The target was the bacterial co-chaperonin GroES: MKLVPLGDRVVLKQMEAEETTKSGIVLPGQSKEKPQQAEVVAVGPGTEDVKMEVKKGDMVIYSKYAGTEVKLEKEEYIIVKQSDILAVVK

The starting antibody Fv, with its heavy chain (HC) and light chain (LC) each numbered sequentially, was: VH: EVQLVQSGAEVKKPGSSVKVSCKASGGSSSLYAVSWVRQAPGQGLEWMGGIMAIFDDINYAQKFQGRVTITADESTSTAYMELSSLRSEDTAVYYCARRPPSYFDTPLESWGQGTLVTVSS VL: NFMLTQPHSVSESPGKTVTISCTRSSGSIGSSLVYWYQQRPGSAPTTVIYRNNKRPSGVPDRFSGSIDSSSNSASLTISGLKTEDEADYYCQSADRSIDVIVFGGGTKLTVL

Predicted structure:
Amino acid sequence: MKLVPLGDRVVLKQMEAEETTKSGIVLPGQSKEKPQQAEVVAVGPGTEDVKMEVKKGDMVIYSKYAGTEVKLEKEEYIIVKQSDILAVVK
Amino acid sequence: EVQLVQSGAEVKKPGSSVKVSCKASGGSSSLYAVSWVRQAPGQGLEWMGGIMAIFDDINYAQKFQGRVTITADESTSTAYMELSSLRSEDTAVYYCARRPPSYFDTPLESWGQGTLVTVSS
Amino acid sequence: NFMLTQPHSVSESPGKTVTISCTRSSGSIGSSLVYWYQQRPGSAPTTVIYRNNKRPSGVPDRFSGSIDSSSNSASLTISGLKTEDEADYYCQSADRSIDVIVFGGGTKLTVL
Repeated sequence: MKLVPLGDRVVLKQMEAEETTKSGIVLPGQSKEKPQQAEVVAVGPGTEDVKMEVKKGDMVIYSKYAGTEVKLEKEEYIIVKQSDILAVVK
Repeated sequence: EVQLVQSGAEVKKPGSSVKVSCKASGGSSSLYAVSWVRQAPGQGLEWMGGIMAIFDDINYAQKFQGRVTITADESTSTAYMELSSLRSEDTAVYYCARRPPSYFDTPLESWGQGTLVTVSS
Repeated sequence: NFMLTQPHSVSESPGKTVTISCTRSSGSIGSSLVYWYQQRPGSAPTTVIYRNNKRPSGVPDRFSGSIDSSSNSASLTISGLKTEDEADYYCQSADRSIDVIVFGGGTKLTVL
């Protein structure tokens, strides 16, 4: 099975709560308004109007509640538009 | 819990090719991401390459670029590694190992039992 | 890409503590996670430490991992050494920018 994002979509894999504690304070059951950290695992081809700026392997911060959750064989992914990605963590 | 079972030992002549299989069974049998690692007698572990089949992403170690081909067949939950133009220094035990479908979290989990490939003239 | 350097061998008596280092040659050790494997003769490697400092279920708590940014290294520490700890130990990390997995050269631990 292949998961291939279309257009300007990006597939994210959310970091486990423990993996995000290295970046500071991350509380279980955290605020709905705080952005979330995830890794980019697939990148769509873009559209006429949108060039893709993220790459596979990037760590990003994206808007909470953005995108669509997808569960495949016990692995959870989130499909977002690139415009919902706020920053690449360097 | 996933178990990886590899094909049996092989004896090969220099210049030939070998194709080693790695079949997943038990637990979740999907082979999302698999790495191939070899170990020459008395030597350390050497990563050869890997495949993230779910994202159609294949990467090879530079040392093996051009000689190694890694593929996966999800319908049979089997990964393959083919090494061509064999030389005597390719004599080694070849392992497959499952990894999570992640570029950040890269453990090699659920190792196969190993396949001895002997290259002799 | 980078190399991970381990001592070729270490030895120590039962009950004592040993530390095996894993030094990264370029780039920061903290830019990727570090994993540790134990390998006994004739067997596939098994994980003893994942994500720098965590133990899989079934691994005794006398195994621990750490990261030292100042020396650009990771360490595996085994306290209360037992004869069954005699094995080869490998550190592993990755170069995420090119999705390449890197092993250390391995350390033979002798428990005498």

All structures and effects on binding were computed, and none was tested experimentally.

The first step made the swap HC Y32L in CDR-H1, where the tyrosine had rested against target Glu75. The modeled interface was plausibly more stable afterward. Leu32 reached both Glu73 and Glu75 of the target, and gains elsewhere included a salt bridge from LC Arg51 to target Glu16. The smaller side chain may have let the loops settle closer. This variant became the parent.

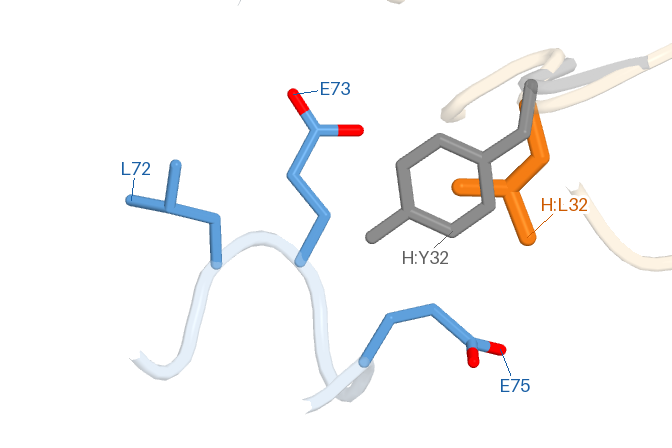
HC Y32L beside target Leu72, Glu73 and Glu75, with the old side chain gray, the new one orange and target residues blue. Here and below, any dashes link polar atoms that lie close in one sampled model; a bond that most other predictions lack is treated as absent in the text.

HC F104Y added a hydroxyl to a CDR-H3 residue that lay against target Met15, Glu39 and Met59 and hydrogen-bonded to Glu39 through its backbone. Relative to the parent, predicted binding was about unchanged. Tyr104 kept that bond and both methionine contacts, suggesting that either ring could serve. The parent was retained.

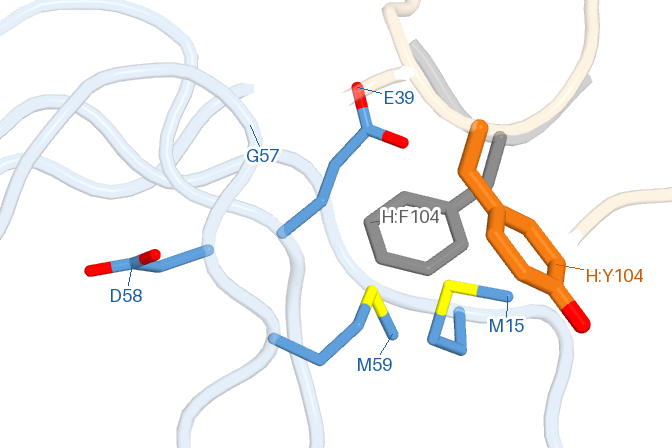
HC F104Y with target Met15, Glu39 and Met59.

HC D57W replaced a CDR-H2 aspartate that formed a salt bridge with target Lys56. In short, the prediction was worse binding. Trp57 found no lasting contact, and HC Phe55 lost touch with target Leu3. The bulky ring probably disturbed the loop while offering Lys56 nothing in return.

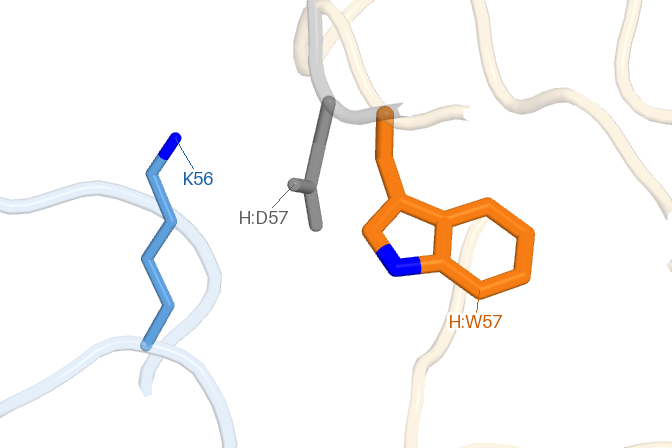
HC D57W with target Lys56.

The next step combined HC Y103N/LC R96Q. HC Tyr103 had covered target Val41, Lys56 and Gly57, its backbone bonding to Glu39, while LC Arg96 only grazed target Gly57, Val89 and Lys90. Once both swaps were introduced, the Fv became a far weaker binder in the model. It could not be placed reliably on the target. Loss of the tyrosine's broad packing was a plausible cause, although the swaps were not separated.

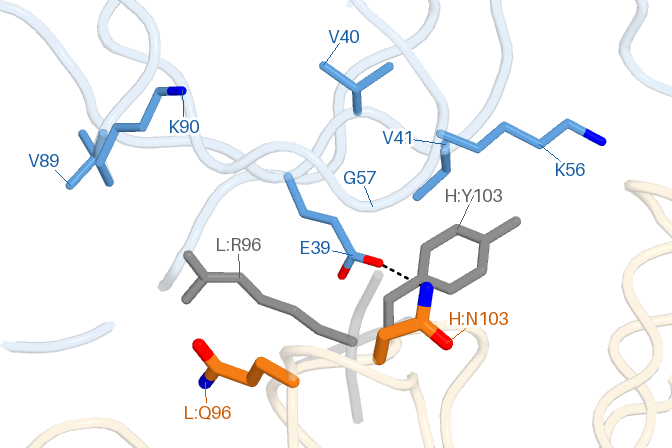
HC Y103N/LC R96Q with target Glu39, Val41, Lys56, Gly57, Val89 and Lys90.

HC Y103T/F104S exchanged the neighboring rings that met target Val41, Lys56 and Gly57 on one side and Met15, Glu39 and Met59 on the other. This variant was predicted to engage the target far less strongly than the parent. No dependable binding geometry emerged. Small polar side chains presumably could not cover the exposed valine and methionines.

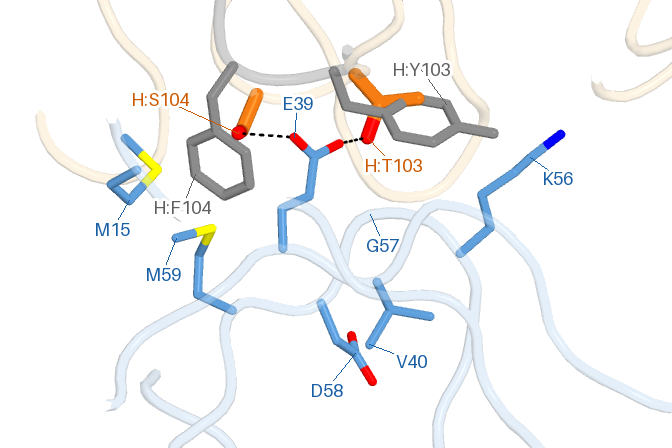
HC Y103T/F104S with target Met15, Glu39, Lys56 and Met59.

In HC D56Q/P101Y, the aspartate had been salt-bridged to target Lys2, and the proline had leaned on target Glu75. The resulting interface was computed to be less stable. Gln56 still touched Lys2 but lacked the charge pairing, while Tyr101 left Glu75 and made a backbone hydrogen bond to target Lys13. That bond apparently did not repay the combined losses.

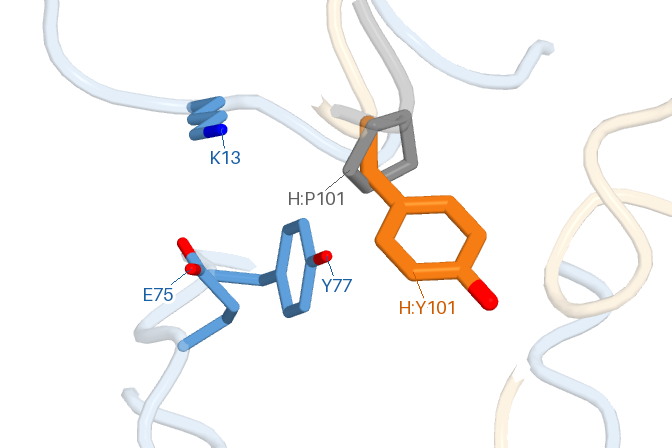
HC P101Y with target Lys13, Glu75 and Tyr77.

HC F55I/Y103N altered two rings that shared target Val41. Phe55 had also nestled among target Leu3, Val11, Ala42 and Tyr77. Relative to the parent, predicted binding deteriorated sharply. The complex was too uncertain for contacts to be read, but shrinking both side chains likely left this hydrophobic patch poorly covered.

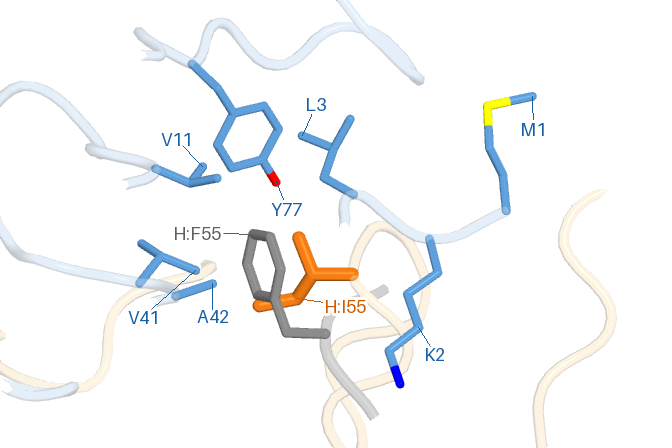
HC F55I with target Leu3, Val11, Val41, Ala42 and Tyr77.

HC P101E changed only the proline that lay against target Glu75. The computed verdict was likely worse binding. With no trustworthy placement of the Fv, the cause remained conjecture: glutamate may have repelled Glu75, or CDR-H3 may have needed the stiffness of proline.

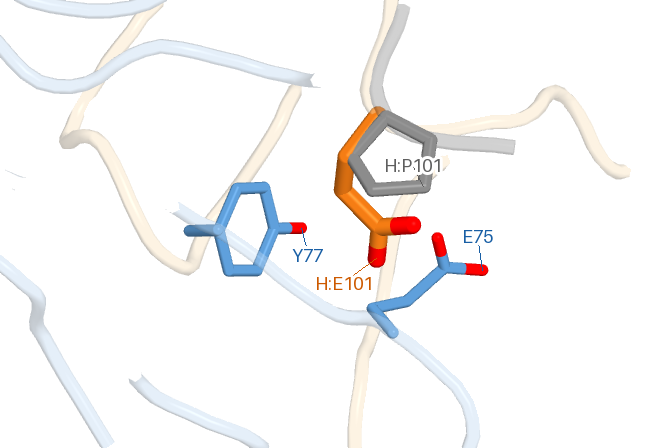
HC P101E with target Glu75 and Tyr77.

HC D57A/LC D99H removed two aspartates, the first paired with target Lys56 and the second, in CDR-L3, without a steady partner. With these swaps, the Fv was expected to be a tighter binder. HC Ala57 scarcely reached Lys56, but LC His99 packed against that lysine and hydrogen-bonded to its backbone. LC Arg96 also bonded to the backbone of target Gly57. These contacts plausibly outweighed the lost salt bridge, though neither swap was tested alone. Both were carried forward into the new parent.

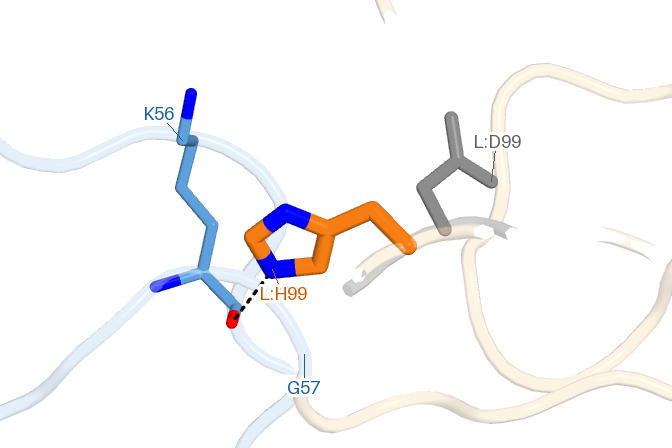
LC D99H with target Lys56 and Gly57.

HC F104Y/LC S32N revisited the phenylalanine on target Met15 and Met59 and changed a CDR-L1 serine with no regular target contact. In the model, this variant engaged the target more strongly than the parent. HC Tyr104 kept the methionines and added packing against target Glu39, LC Arg96 reached target Met59, and LC Asn32 stayed off the interface. Because F104Y alone had been neutral in an earlier parent, the gain could not be assigned to either swap. This design became the parent.

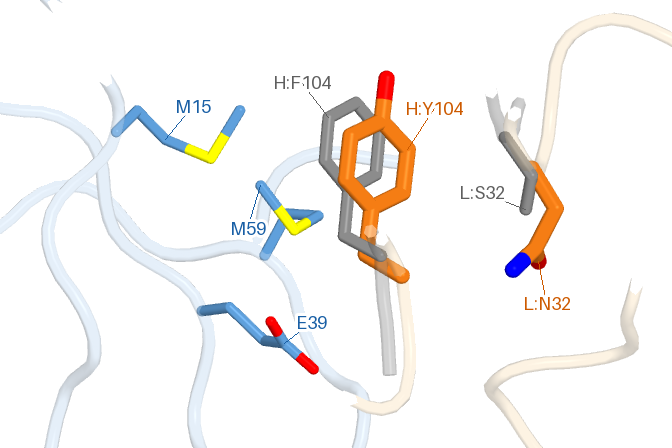
HC F104Y/LC S32N with target Met15, Glu39 and Met59.

HC Y104H then replaced the tyrosine lying across target Met15, Glu39 and Met59. The modeled interface was plausibly far less stable. His104 preserved the backbone bond and both methionine contacts, losing only the packing on Glu39, so the contacts hardly explained so large a drop. A smaller, more polar ring may have suited the methionines poorly.

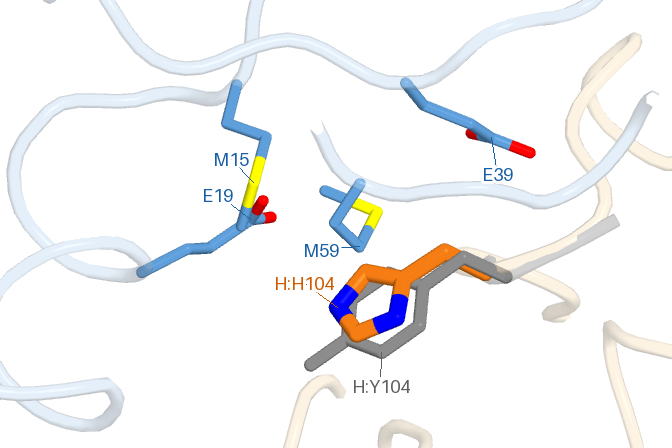
HC Y104H with target Met15, Glu39 and Met59.

HC I54Y/LC R96Y came next. HC Ile54 had fitted among target Leu3, Leu72 and Tyr77, sharing a main-chain hydrogen bond with Leu3, while LC Arg96 held target Gly57 and Met59. Compared with the parent, predicted binding fell steeply. No reliable arrangement was found. Tyrosine could have crowded the isoleucine's site, and losing the arginine's hydrogen bond could also have mattered.

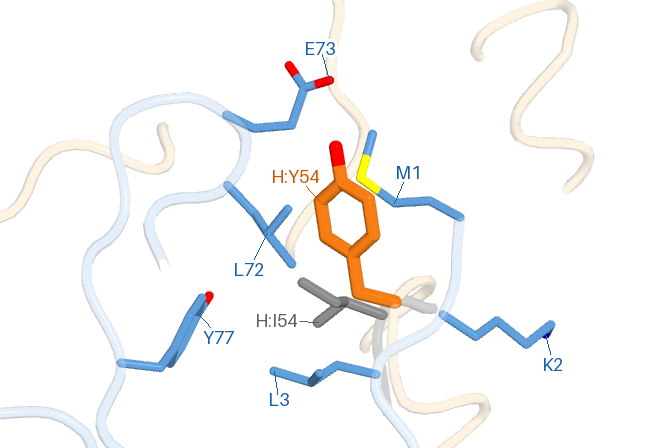
HC I54Y laid onto the parent's pose, with target Leu3, Leu72 and Tyr77.

HC L32M/Y103R exchanged the leucine beside target Glu73 and Glu75 and the tyrosine over target Val41, Lys56 and Gly57. The prediction, in brief, was much worse binding. The position of the Fv was unresolved. A flexible positive side chain near Lys56 seemed a poor substitute for a ring, but Met32 might have shared the blame.

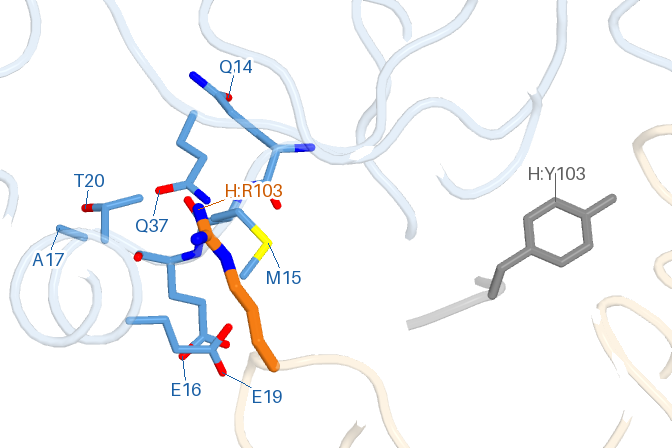
HC Y103R laid onto the parent's pose, with target Met15, Glu16, Glu19 and Gln37.

HC Y103W/LC I98L enlarged that same ring over target Val41 and changed an isoleucine with no consistent target contact. Once these swaps were made, the Fv was predicted to be a weaker binder. HC Trp103 kept its backbone bond to target Glu39 but no longer lay on Val41, Lys56 or Gly57, and LC Leu98 gained no partner. The indole probably fitted this surface less well than tyrosine, although its effect was not isolated.

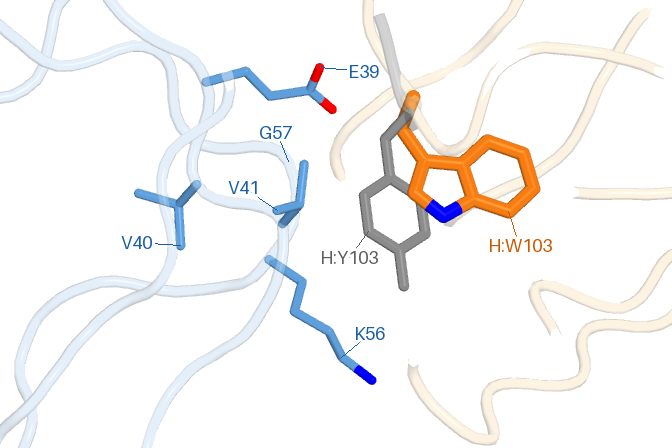
HC Y103W with target Glu39, Val41, Lys56 and Gly57.

HC L32N/Y103N put asparagine in place of both the leucine on target Glu73 and Glu75 and the tyrosine on target Val41, Lys56 and Gly57. The variant was computed to engage the target far less strongly than the parent. Asn32 merely brushed its two glutamates. Asn103 added a hydrogen bond to target Glu39 but gave up the ring's packing, and LC His99 lost its bond to target Lys56. The added polar contact apparently could not replace the buried surface.

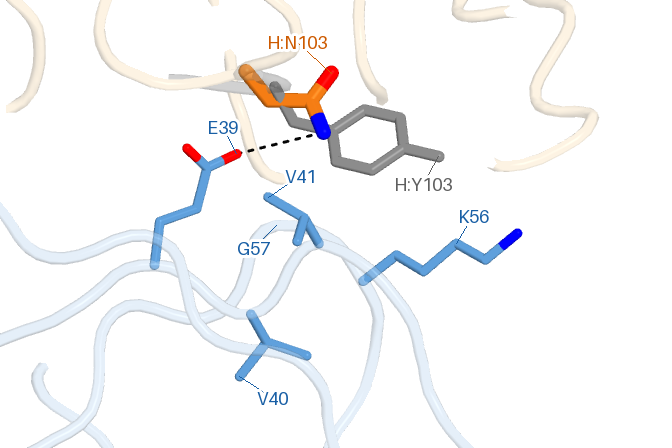
HC Y103N with target Glu39, Val41, Lys56 and Gly57.

The best design of the series carried HC Y32L/D57A/F104Y and LC S32N/D99H. It was predicted to bind far better than the start, with moderate confidence in its modeled interface. Its sequence was: VH: EVQLVQSGAEVKKPGSSVKVSCKASGGSSSLLAVSWVRQAPGQGLEWMGGIMAIFDAINYAQKFQGRVTITADESTSTAYMELSSLRSEDTAVYYCARRPPSYYDTPLESWGQGTLVTVSS VL: NFMLTQPHSVSESPGKTVTISCTRSSGSIGSNLVYWYQQRPGSAPTTVIYRNNKRPSGVPDRFSGSIDSSSNSASLTISGLKTEDEADYYCQSADRSIHVIVFGGGTKLTVL

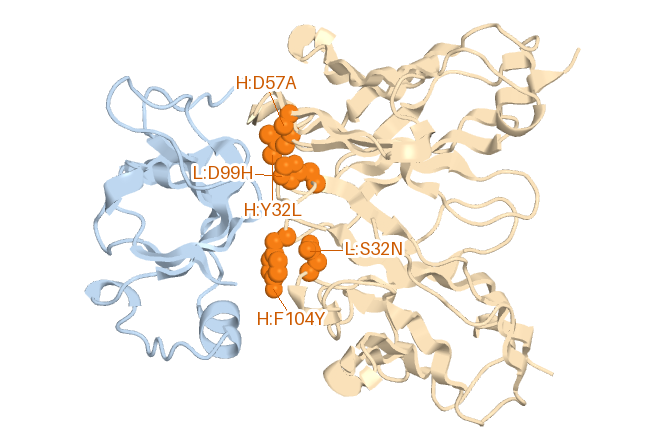
The final complex, with the target pale blue, the binder pale orange and side chains that differ from the start as orange spheres.

Overall, the predictions favored a binder that covered the nonpolar surface of GroES with closely fitting side chains. In CDR-H2, aliphatic HC Ile54 and aromatic Phe55 occupied the patch around target Leu3 and Tyr77. In CDR-H3, the preferred residues were tyrosine at HC 103, over target Val41, Lys56 and Gly57, and tyrosine or phenylalanine at HC 104, over target Met15 and Met59, with both backbones bonded to target Glu39.

Around this core, the favored design set HC Leu32 and Pro101 against target Glu75 and paired HC Asp56 with target Lys2 and LC Arg51 with target Glu16. A small residue at HC 57 accompanied hydrogen bonds from LC His99 and Arg96 to the target backbone at Lys56 and Gly57.

The predictions disfavored tryptophan at HC 57, glutamate at HC 101 and especially histidine at HC 104. Every variant that replaced HC Ile54, Phe55 or Tyr103 also ranked lower, though each carried a second swap that may have contributed.